# Substitutions in a minibinder against a Brevibacillus effector binding protein

The target was the transcription activator effector binding protein from Brevibacillus.

Target sequence: MEPTYVFQDALYIKGIAARTTNEREARGEGKIPGLWERFFTTDVSGRAKAVKNPHLTYTLYANYENGAAGEYTVLIGHESEAGEAEEGMEVISVPAAKYAVFTSERGPVGAVVTEAWKRIWEWSATSQERRTFTGDFELYDARDFDPQNAVVRIYVAVE

Starting binder sequence: SLKEAFSLFGGPFGGINFVLGYKDYKYRKSTDPEERKRLAEEIKEQIEINRKDIEEVVEFALDLLERIKKREQ

This is the structural model for those sequences.
């Protein structure tokens, strides 16, 4: 399934963050499971101020150390105005960029996101498009979200 | 190697872990014994689902890396 392309102005994403690698996450030594638990238990959505489109939750991958090979920051949160974050939260600035946008199939969220990333990896390996690693994100829309029947859009920054 | 495979791909596990995080939250919030029992069972099931999803991602990444290396010959 081919991506669609959009240009998006700079964003600020506010939420809670952790530093990890794909290798750590694959070995069960990762940070992302605990980050999602904290997102709910510390009520990030309710405490974050000056947010835009609060029904949209971002999982942002940014500050890549060595492209996909090294550490990166994962942040779970919402788009916000520029400014300081509430206690325990961070704001990450995502530069204006062109994105390849991949829409998942509908189904159990873990499975459809997994399949979408496999498609992105296959596409990246064979495409003329070059990933910039300036910020990539998954979007979850709370207005119609069912974890057993989800559709997720994934934005991958490109040149 | 696995590190080498992931060097070609940014691969977040965010969506894989969303459901588990939400169920953990509901479990910790609940005071109803029957609801807590049900959620504990669901959490156990979700952990196994997540493990299988991660295994599929790892196998795919290694296979794709191997295919890329063959194309470069």
């Amino acid at each position: 399934m081919e991506p669609t392309y959009v240009f998006q102005d700079a964003l600020y994403i506010k939420g809670i963050a952790a530093r990890t690698t794909n290798e750590r996450e694959a070995r069960g030594e990762g940070k992302i499971p605990g980050l999602w638990e904290r997102f709910f238990t510390t009520d990030v959505s309710g405490r974050a101020k000056a947010v835009k489109n609060p029904h949209l939750t971002y999982t942002l991958y940014a500050n890549y150390e060595n492209g996909a090979a090294g550490e990166y920051t994962v942040l779970i949160g919402h788009e916000s105005e520029a400014g300081e974050a509430e206690e325990g939260m961070e704001v990450i600035s995502v530069p204006a960029a062109k994105y390849a946008v991949f829409t998942s199939e509908r189904g159990p969220v873990g499975a459809v996101v997994t399949e979408a990333w496999k498609r992105i990896w296959e596409w990246s390996a064979t495409s003329q498009e070059r990933r910039t690693f300036t910020g990539d994100f998954e979007l979850y829309d709370a207005r119609d979200f069912d974890p057993q029947n989800a559709v997720v859009r994934i934005y991958v920054a490109v040149e | 190697s696995l590190k080498e495979a992931f060097s070609l791909f940014g691969g977040p596990f965010g969506g894989i872990n969303f459901v588990l995080g939400y169920k953990d939250y509901k479990y910790r919030k609940s005071t109803d014994p029957e609801e807590r029992k049900r959620l504990a069972e669901e959490i156990k099931e979700q952990i196994e689902i997540n493990r299988k999803d991660i295994e599929e991602v790892v196998e795919f990444a290694l296979d794709l890396l191997e295919r890329i290396k063959k194309r470069e010959q």

All structures and binding outcomes described here were computed, not measured.

## The helical contacts

The first step replaced a ring in the binder's first helix, Phe6→Leu, and left the predicted interaction with the target essentially unaffected. Phenylalanine had rested against target Asn22, Glu23, Ala26 and Trp121. Leucine lost Trp121 but kept the others and added a backbone hydrogen bond to Asn22. A smaller hydrophobic side chain apparently served about as well, and Phe6 was retained.

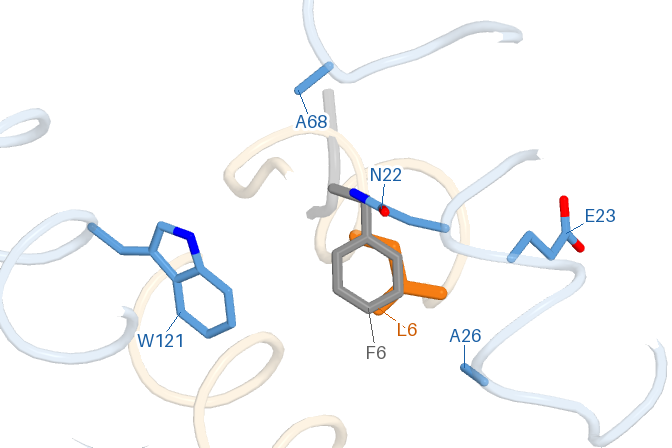
Phe6→Leu near target Asn22, Glu23, Ala26 and Trp121, with the old side chain gray, the new one orange and target residues blue. Only one of the repeated predictions is pictured each time, with dashes for its possible hydrogen bonds; the discussion ignores those that don't recur across predictions.

The predicted effect on binding of Asp53→Leu, in the binder's third helix, was strongly favorable. Aspartate had only grazed target Gly110, Ala111 and Thr114, whereas leucine settled against Gly110 and Ala111. These small residues offer no charged partner to a carboxylate, so the gain probably came from covering them with a nonpolar side chain. Leu53 was carried forward.

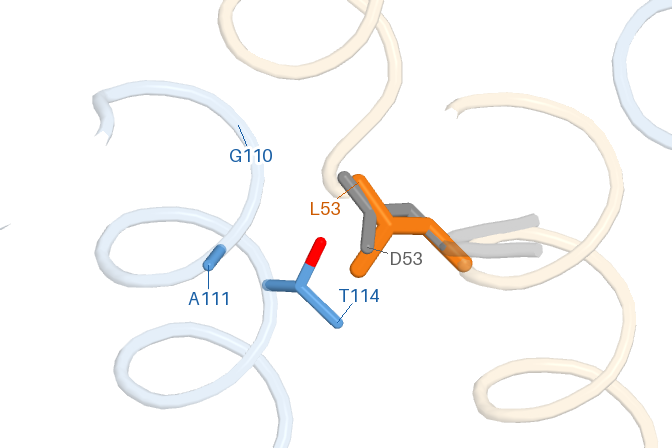
Asp53→Leu beside target Gly110, Ala111 and Thr114.

Compared with the best design so far, Phe18→Asp in the binder's second helix ranked far lower for predicted binding. The ring had lain among target Trp36, Phe40, Val109, Phe145 and Pro147. Aspartate formed hydrogen bonds to target Trp36 and Tyr140, but gave up Phe40, Phe145 and Pro147 and came close to the negatively charged Glu138. The new bonds apparently could not repay the lost packing and the cost of placing a charge in a hydrophobic pocket. Phe18 stayed.

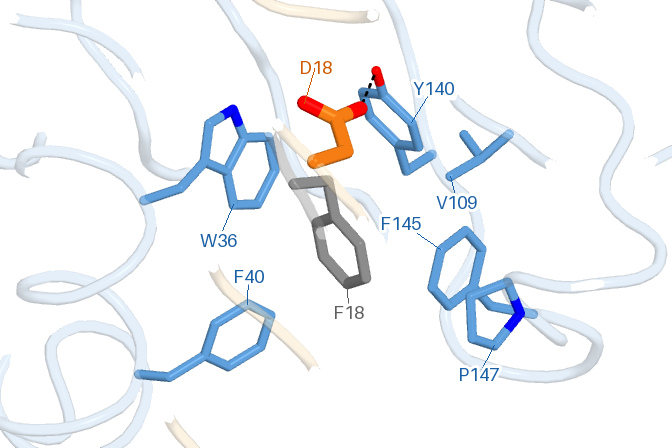
Phe18→Asp among target Trp36, Phe40, Val109, Tyr140, Phe145 and Pro147.

With Asp24→Arg, farther along the same helix, interaction with the target was predicted to be favored. Both side chains lay against target Glu37, and in the starting model the aspartate had placed its own negative charge near that glutamate. Arginine showed no salt bridge, so relief of repulsion was a likelier explanation than a new ion pair. This variant became the best design so far.

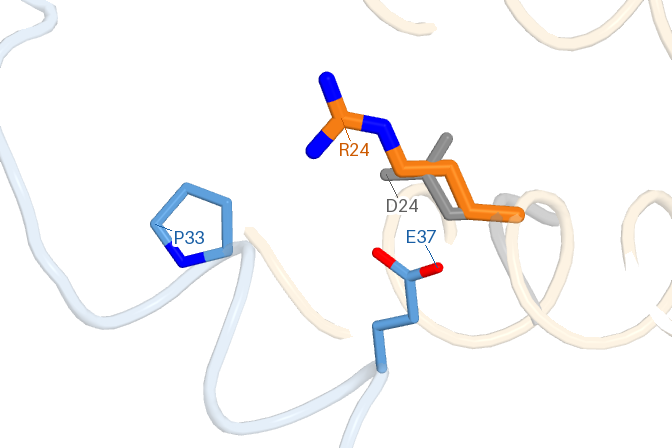
Asp24→Arg next to target Pro33 and Glu37.

The computed effect on binding of Phe60→Trp, in the binder's third helix, was unfavorable. Either ring packed against target Lys118 and Trp121, so the contacts did not explain the decline. The larger indole may have fitted the available space less comfortably, and Phe60 was kept.

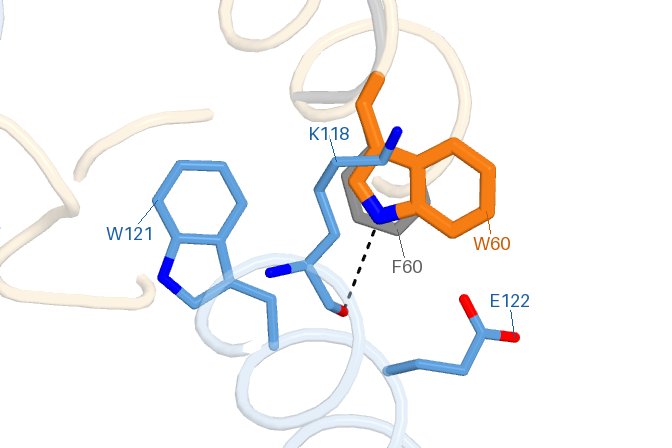
Phe60→Trp with target Lys118, Trp121 and Glu122.

## The glycine-rich loop and the start of the second helix

Set against the best design so far, Gly14→Ala ranked higher for predicted binding. This residue, near the start of the binder's second helix, kept its backbone hydrogen bonds to target Trp36 and Tyr61, while the added methyl group reached target Thr59. Alanine plausibly filled a small gap, and its greater preference for a helical conformation may also have helped. Ala14 joined Leu53 and Arg24 in the design.

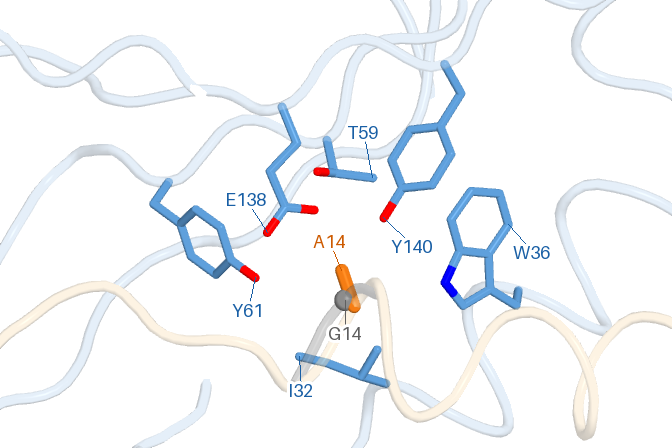
Gly14→Ala among target Trp36, Thr59, Tyr61, Glu138 and Tyr140.

With Gly11→Lys, in the binder's neighboring loop, the modelled interaction was disfavored. Lysine preserved the backbone hydrogen bonds to target Tyr61 and Trp117 and added packing against Tyr61, Tyr64 and Tyr72. However, binder Gly10, Ala14 and Gly15 lost their backbone bonds to target Trp121, Tyr61 and Tyr140, respectively. Making room for a long side chain may have shifted the surrounding backbone at a cost greater than the added contact was worth. Gly11 remained.

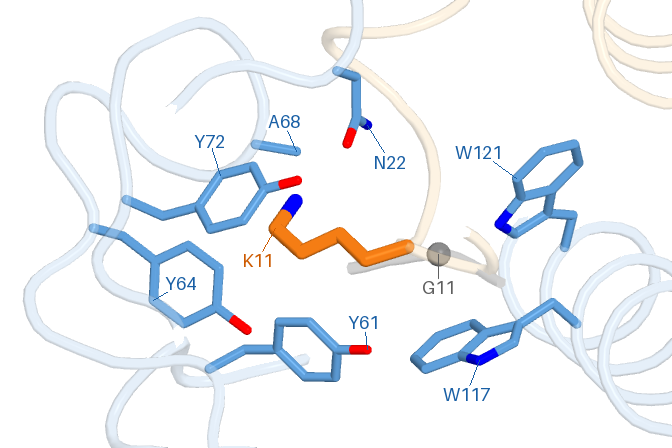
Gly11→Lys near target Tyr61, Tyr64, Tyr72 and Trp117.

## The flanks of the interface

The predicted effect on binding of Leu2→Val, at the beginning of the binder's first helix, was negligible. Leucine had only brushed target Arg27, and valine made no consistent contact, suggesting that this position contributed little. The backbone bond from binder Gly10 to target Trp121 also disappeared, without evident cost. Leu2 was left in place.

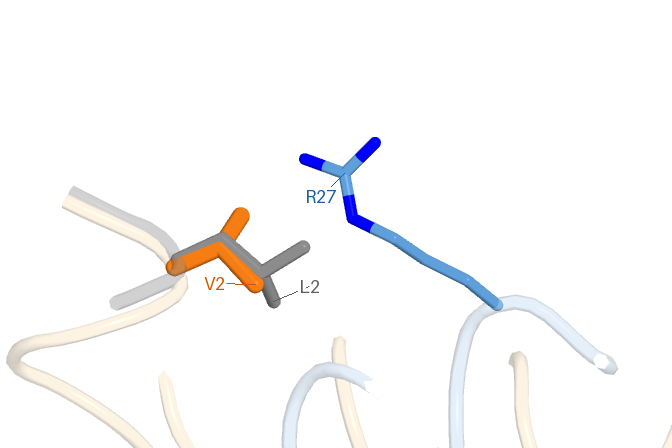
Leu2→Val beside target Arg27.

Phe60→His, in the binder's third helix, ranked about level with the best design so far for predicted binding. Histidine kept the contact with target Lys118 and exchanged Trp121 for packing and a hydrogen bond with Glu122. The polar contact may have offset the lost aromatic one. Together with the tryptophan result, this suggested that a single ring suited the site better than a fused one. Phe60 again stayed.

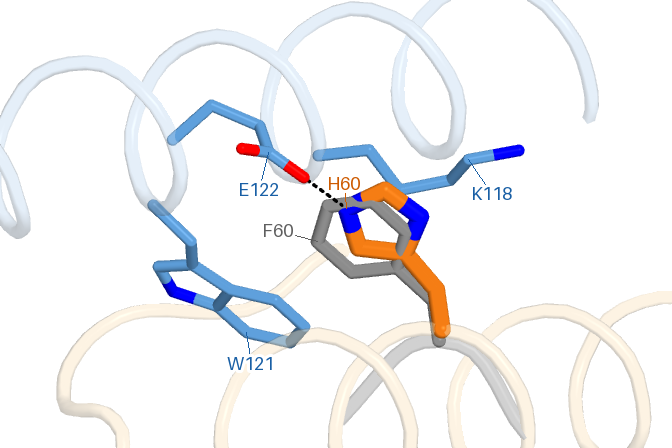
Phe60→His with target Lys118, Trp121 and Glu122.

With Arg71→Val, near the end of the binder's third helix, the predicted interaction was largely unaffected. Arginine had made only glancing contact with target Ala125 and Thr126, and valine had no stable partner. There was probably little to lose at this edge, and the substitution was not adopted.

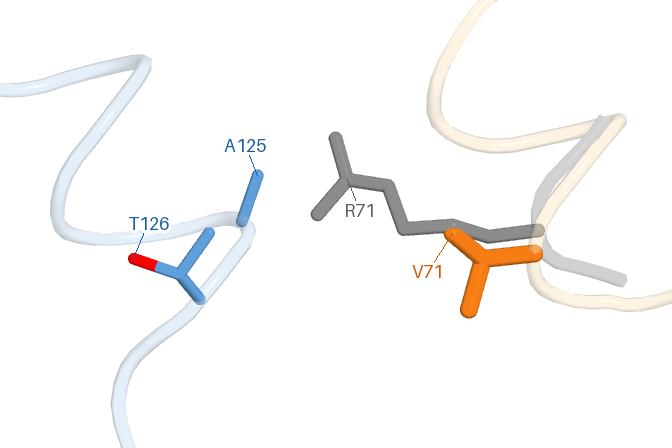
Arg71→Val near target Ala125 and Thr126.

The computed effect on binding of Glu56→Tyr, in the same helix, was close to neutral. Glutamate had formed a salt bridge with target Lys118 while lying near the like-charged Glu115. Tyrosine packed against both and against Thr114, and hydrogen-bonded to Glu115 and Lys118. Elsewhere, binder Phe6 lost touch with target Glu23, and binder Gly10 lost its bond to target Trp121. Gains and losses seemed to cancel, and Glu56 was retained.

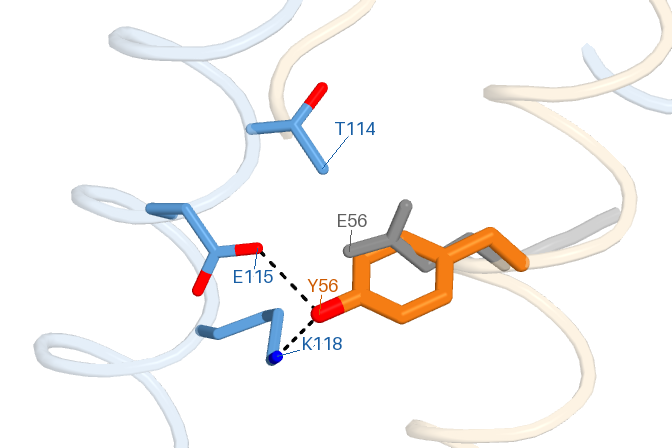
Glu56→Tyr alongside target Thr114, Glu115 and Lys118.

Against the best design so far, Asn17→Asp in the binder's second helix ranked about equally for predicted binding. The similarly shaped aspartate still rested on target Ile32 and Pro33, though its charge approached target Glu25. Binder Phe6 parted from target Glu23, and binder Gly10 and Ala14 lost backbone bonds to target Trp121 and Tyr61. The preserved packing may have mattered more than these apparent drawbacks. Asn17 was kept.

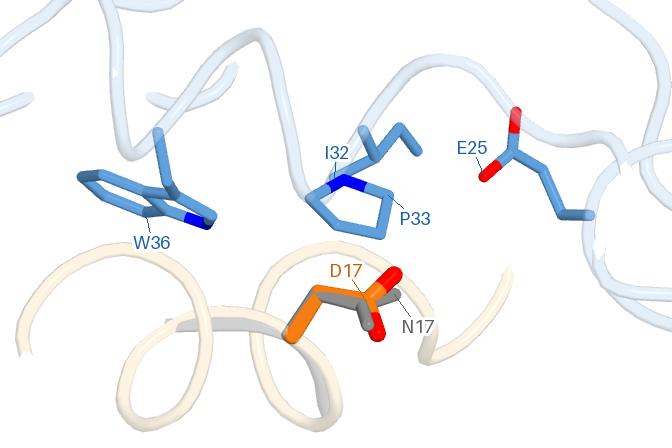
Asn17→Asp near target Glu25, Ile32, Pro33 and Trp36.

With Arg24→His, also in the second helix, the modelled interaction hardly changed. Histidine lay against target Glu37, as arginine had. Since histidine is mostly uncharged at neutral pH, the result supported the inference that removing aspartate had mattered more than adding a positive charge. Arg24 remained.

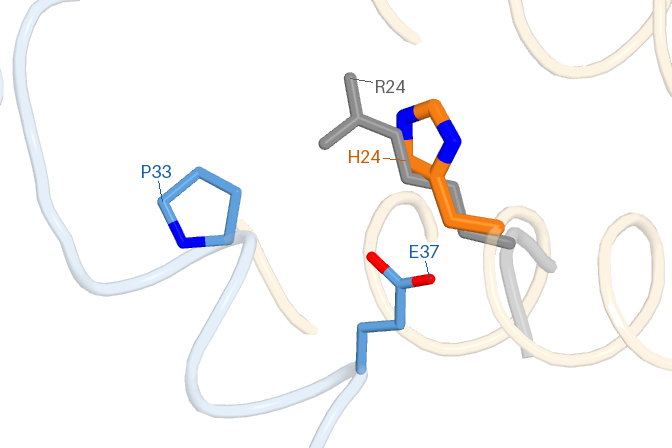
Arg24→His next to target Pro33 and Glu37.

## The loop backbone and the face of the second helix

The predicted effect on binding of Phe9→Gly, in the binder's loop, was favorable. Phenylalanine had only skimmed target Asn22, Trp121 and Arg131, whereas glycine made backbone hydrogen bonds to Trp121 and Arg131. Binder Leu8 also gained a backbone bond to Arg131, and binder Phe6 came against Trp121, although binder Gly10 and Ala14 lost their bonds to target Trp121 and Tyr61. Glycine's conformational freedom probably let the loop present its backbone more effectively once the poorly engaged ring was gone. Gly9 was carried forward.

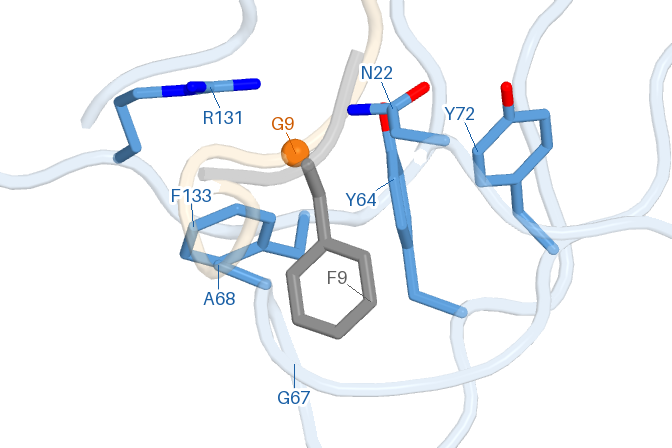
Phe9→Gly among target Asn22, Tyr64, Tyr72, Arg131 and Phe133.

Compared with this new best design so far, Arg28→His in the binder's second helix ranked about the same for predicted binding. Arginine had formed a salt bridge with target Glu37, and histidine made no lasting contact. The ion pair apparently added little, as often happens where water competes for the charges. Arg28 was left unchanged.

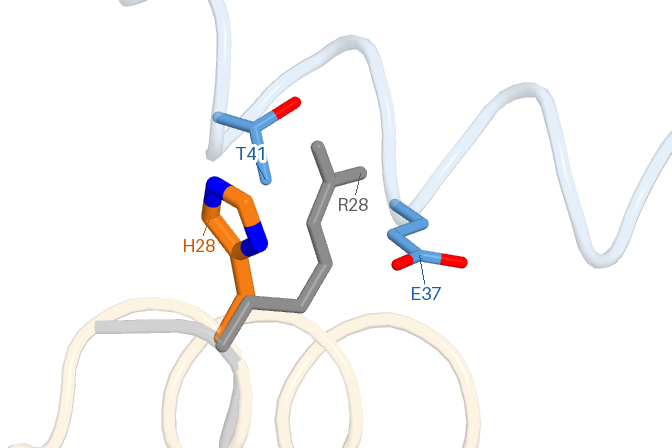
Arg28→His near target Glu37 and Thr41.

With Arg24→Met, one turn earlier in that helix, interaction with the target was predicted to be essentially unaffected. Methionine maintained the contact with target Glu37 and also reached Pro33. That an uncharged chain could stand in for arginine again suggested that positive charge was dispensable here. The design kept Arg24.

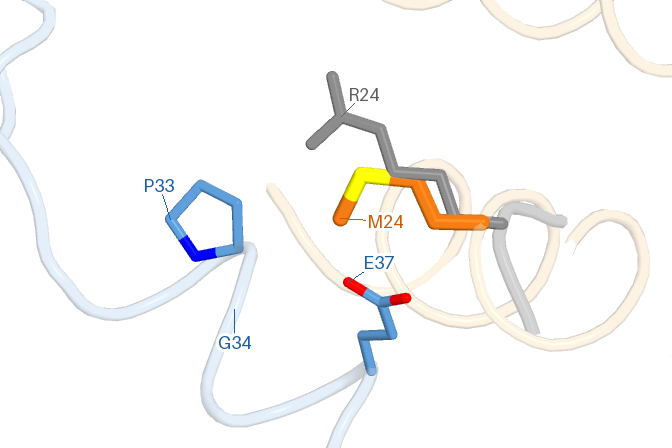
Arg24→Met beside target Pro33, Gly34 and Glu37.

The computed effect on binding of Ala14→Asp, near the start of the binder's second helix, was unfavorable. Aspartate kept the backbone bond to target Trp36 and the packing against Thr59, and added hydrogen bonds to Thr59, Tyr61 and Tyr140. It also brought a carboxylate close to target Glu138. As at binder position 18, repulsion and the cost of stripping water from a charge probably outweighed the new bonds. Ala14 stayed.

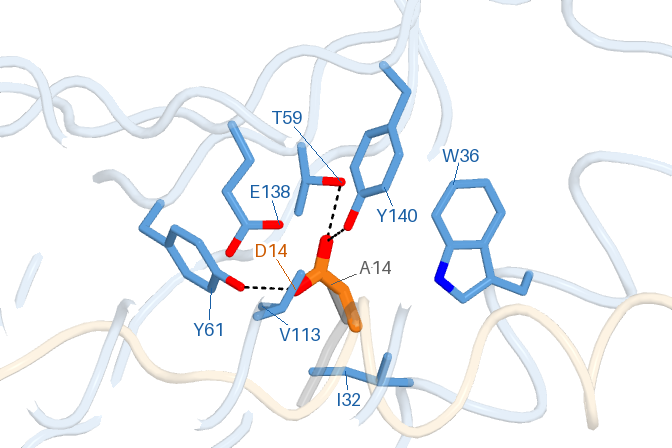
Ala14→Asp among target Trp36, Thr59, Tyr61, Glu138 and Tyr140.

Leu8→Pro, in the binder's loop, ranked roughly even with the best design so far for predicted binding. Leucine had touched target Trp121 and bonded through its backbone to Arg131. Proline rested on target Phe133 instead, and binder Gly9 lost its backbone bond to Trp121. The binder seemed to adopt a different arrangement of similar merit, and Leu8 was retained.

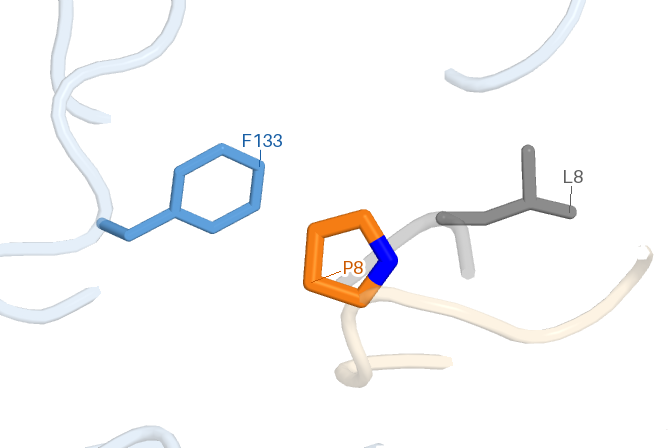
Leu8→Pro near target Phe133, with the old binder superimposed on the new pose.

With Arg24→Lys, in the binder's second helix, the predicted interaction was much as before. Lysine preserved both the positive charge and the contact with target Glu37, although binder Asn17 slipped away from target Ile32. Arginine, histidine, methionine and lysine thus behaved alike, consistent with a site that chiefly disfavored an acid. Arg24 was kept.

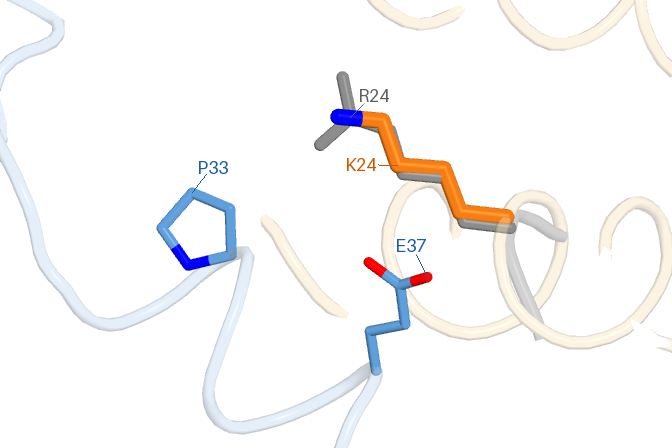
Arg24→Lys next to target Pro33 and Glu37.

## The interface as a whole

The best design overall combined Phe9→Gly, Gly14→Ala, Asp24→Arg and Asp53→Leu. It ranked far above the starting design for predicted binding, and its interface was modelled with confidence.

Final binder sequence: SLKEAFSLGGGPFAGINFVLGYKRYKYRKSTDPEERKRLAEEIKEQIEINRKLIEEVVEFALDLLERIKKREQ

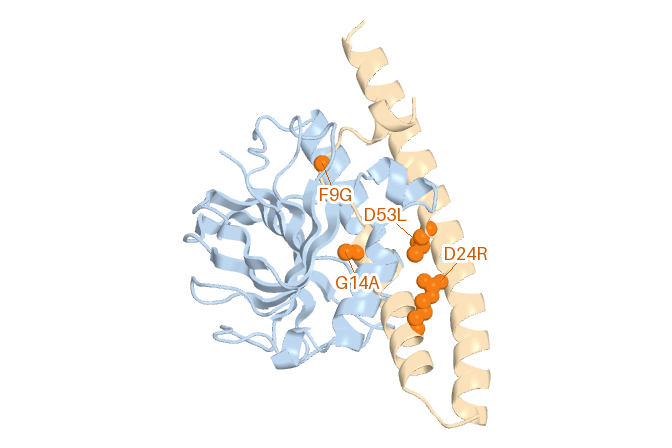
The whole final complex, with the target pale blue, the binder pale orange and the side chains that differ from the start shown as orange spheres.

The predictions favored a binder that covered the target's nonpolar surfaces with hydrophobic side chains. The largest effects involved binder Phe18, in the pocket formed by target Trp36, Phe40, Val109, Phe145 and Pro147, and binder Leu53, over target Gly110 and Ala111. At binder position 60, beside target Lys118, phenylalanine or histidine was preferred to tryptophan, while position 6 accepted phenylalanine or leucine. Binder Pro12, Phe13, Tyr22, Tyr25, Val57 and Leu64 supplied further packing, much of it on target Trp121 and Phe40, but their importance was not tested.

In and beside the binder's loop, the predictions favored small residues whose backbones could hydrogen-bond to the target: glycine at positions 9 and 11, and alanine at 14. Phenylalanine at 9 and lysine at 11 both fared worse than glycine. By contrast, binder positions 2, 8, 17, 28, 56 and 71 each tolerated the one alternative tried.

The clearest feature to avoid was aspartate at binder positions 14, 18, 24 and 53, where it faced nonpolar surface or the target's Glu37 or Glu138. Position 24 accepted every nonacidic side chain tried. At positions 14 and 18, the predictions favored a nonpolar group of suitable size even when aspartate offered additional hydrogen bonds.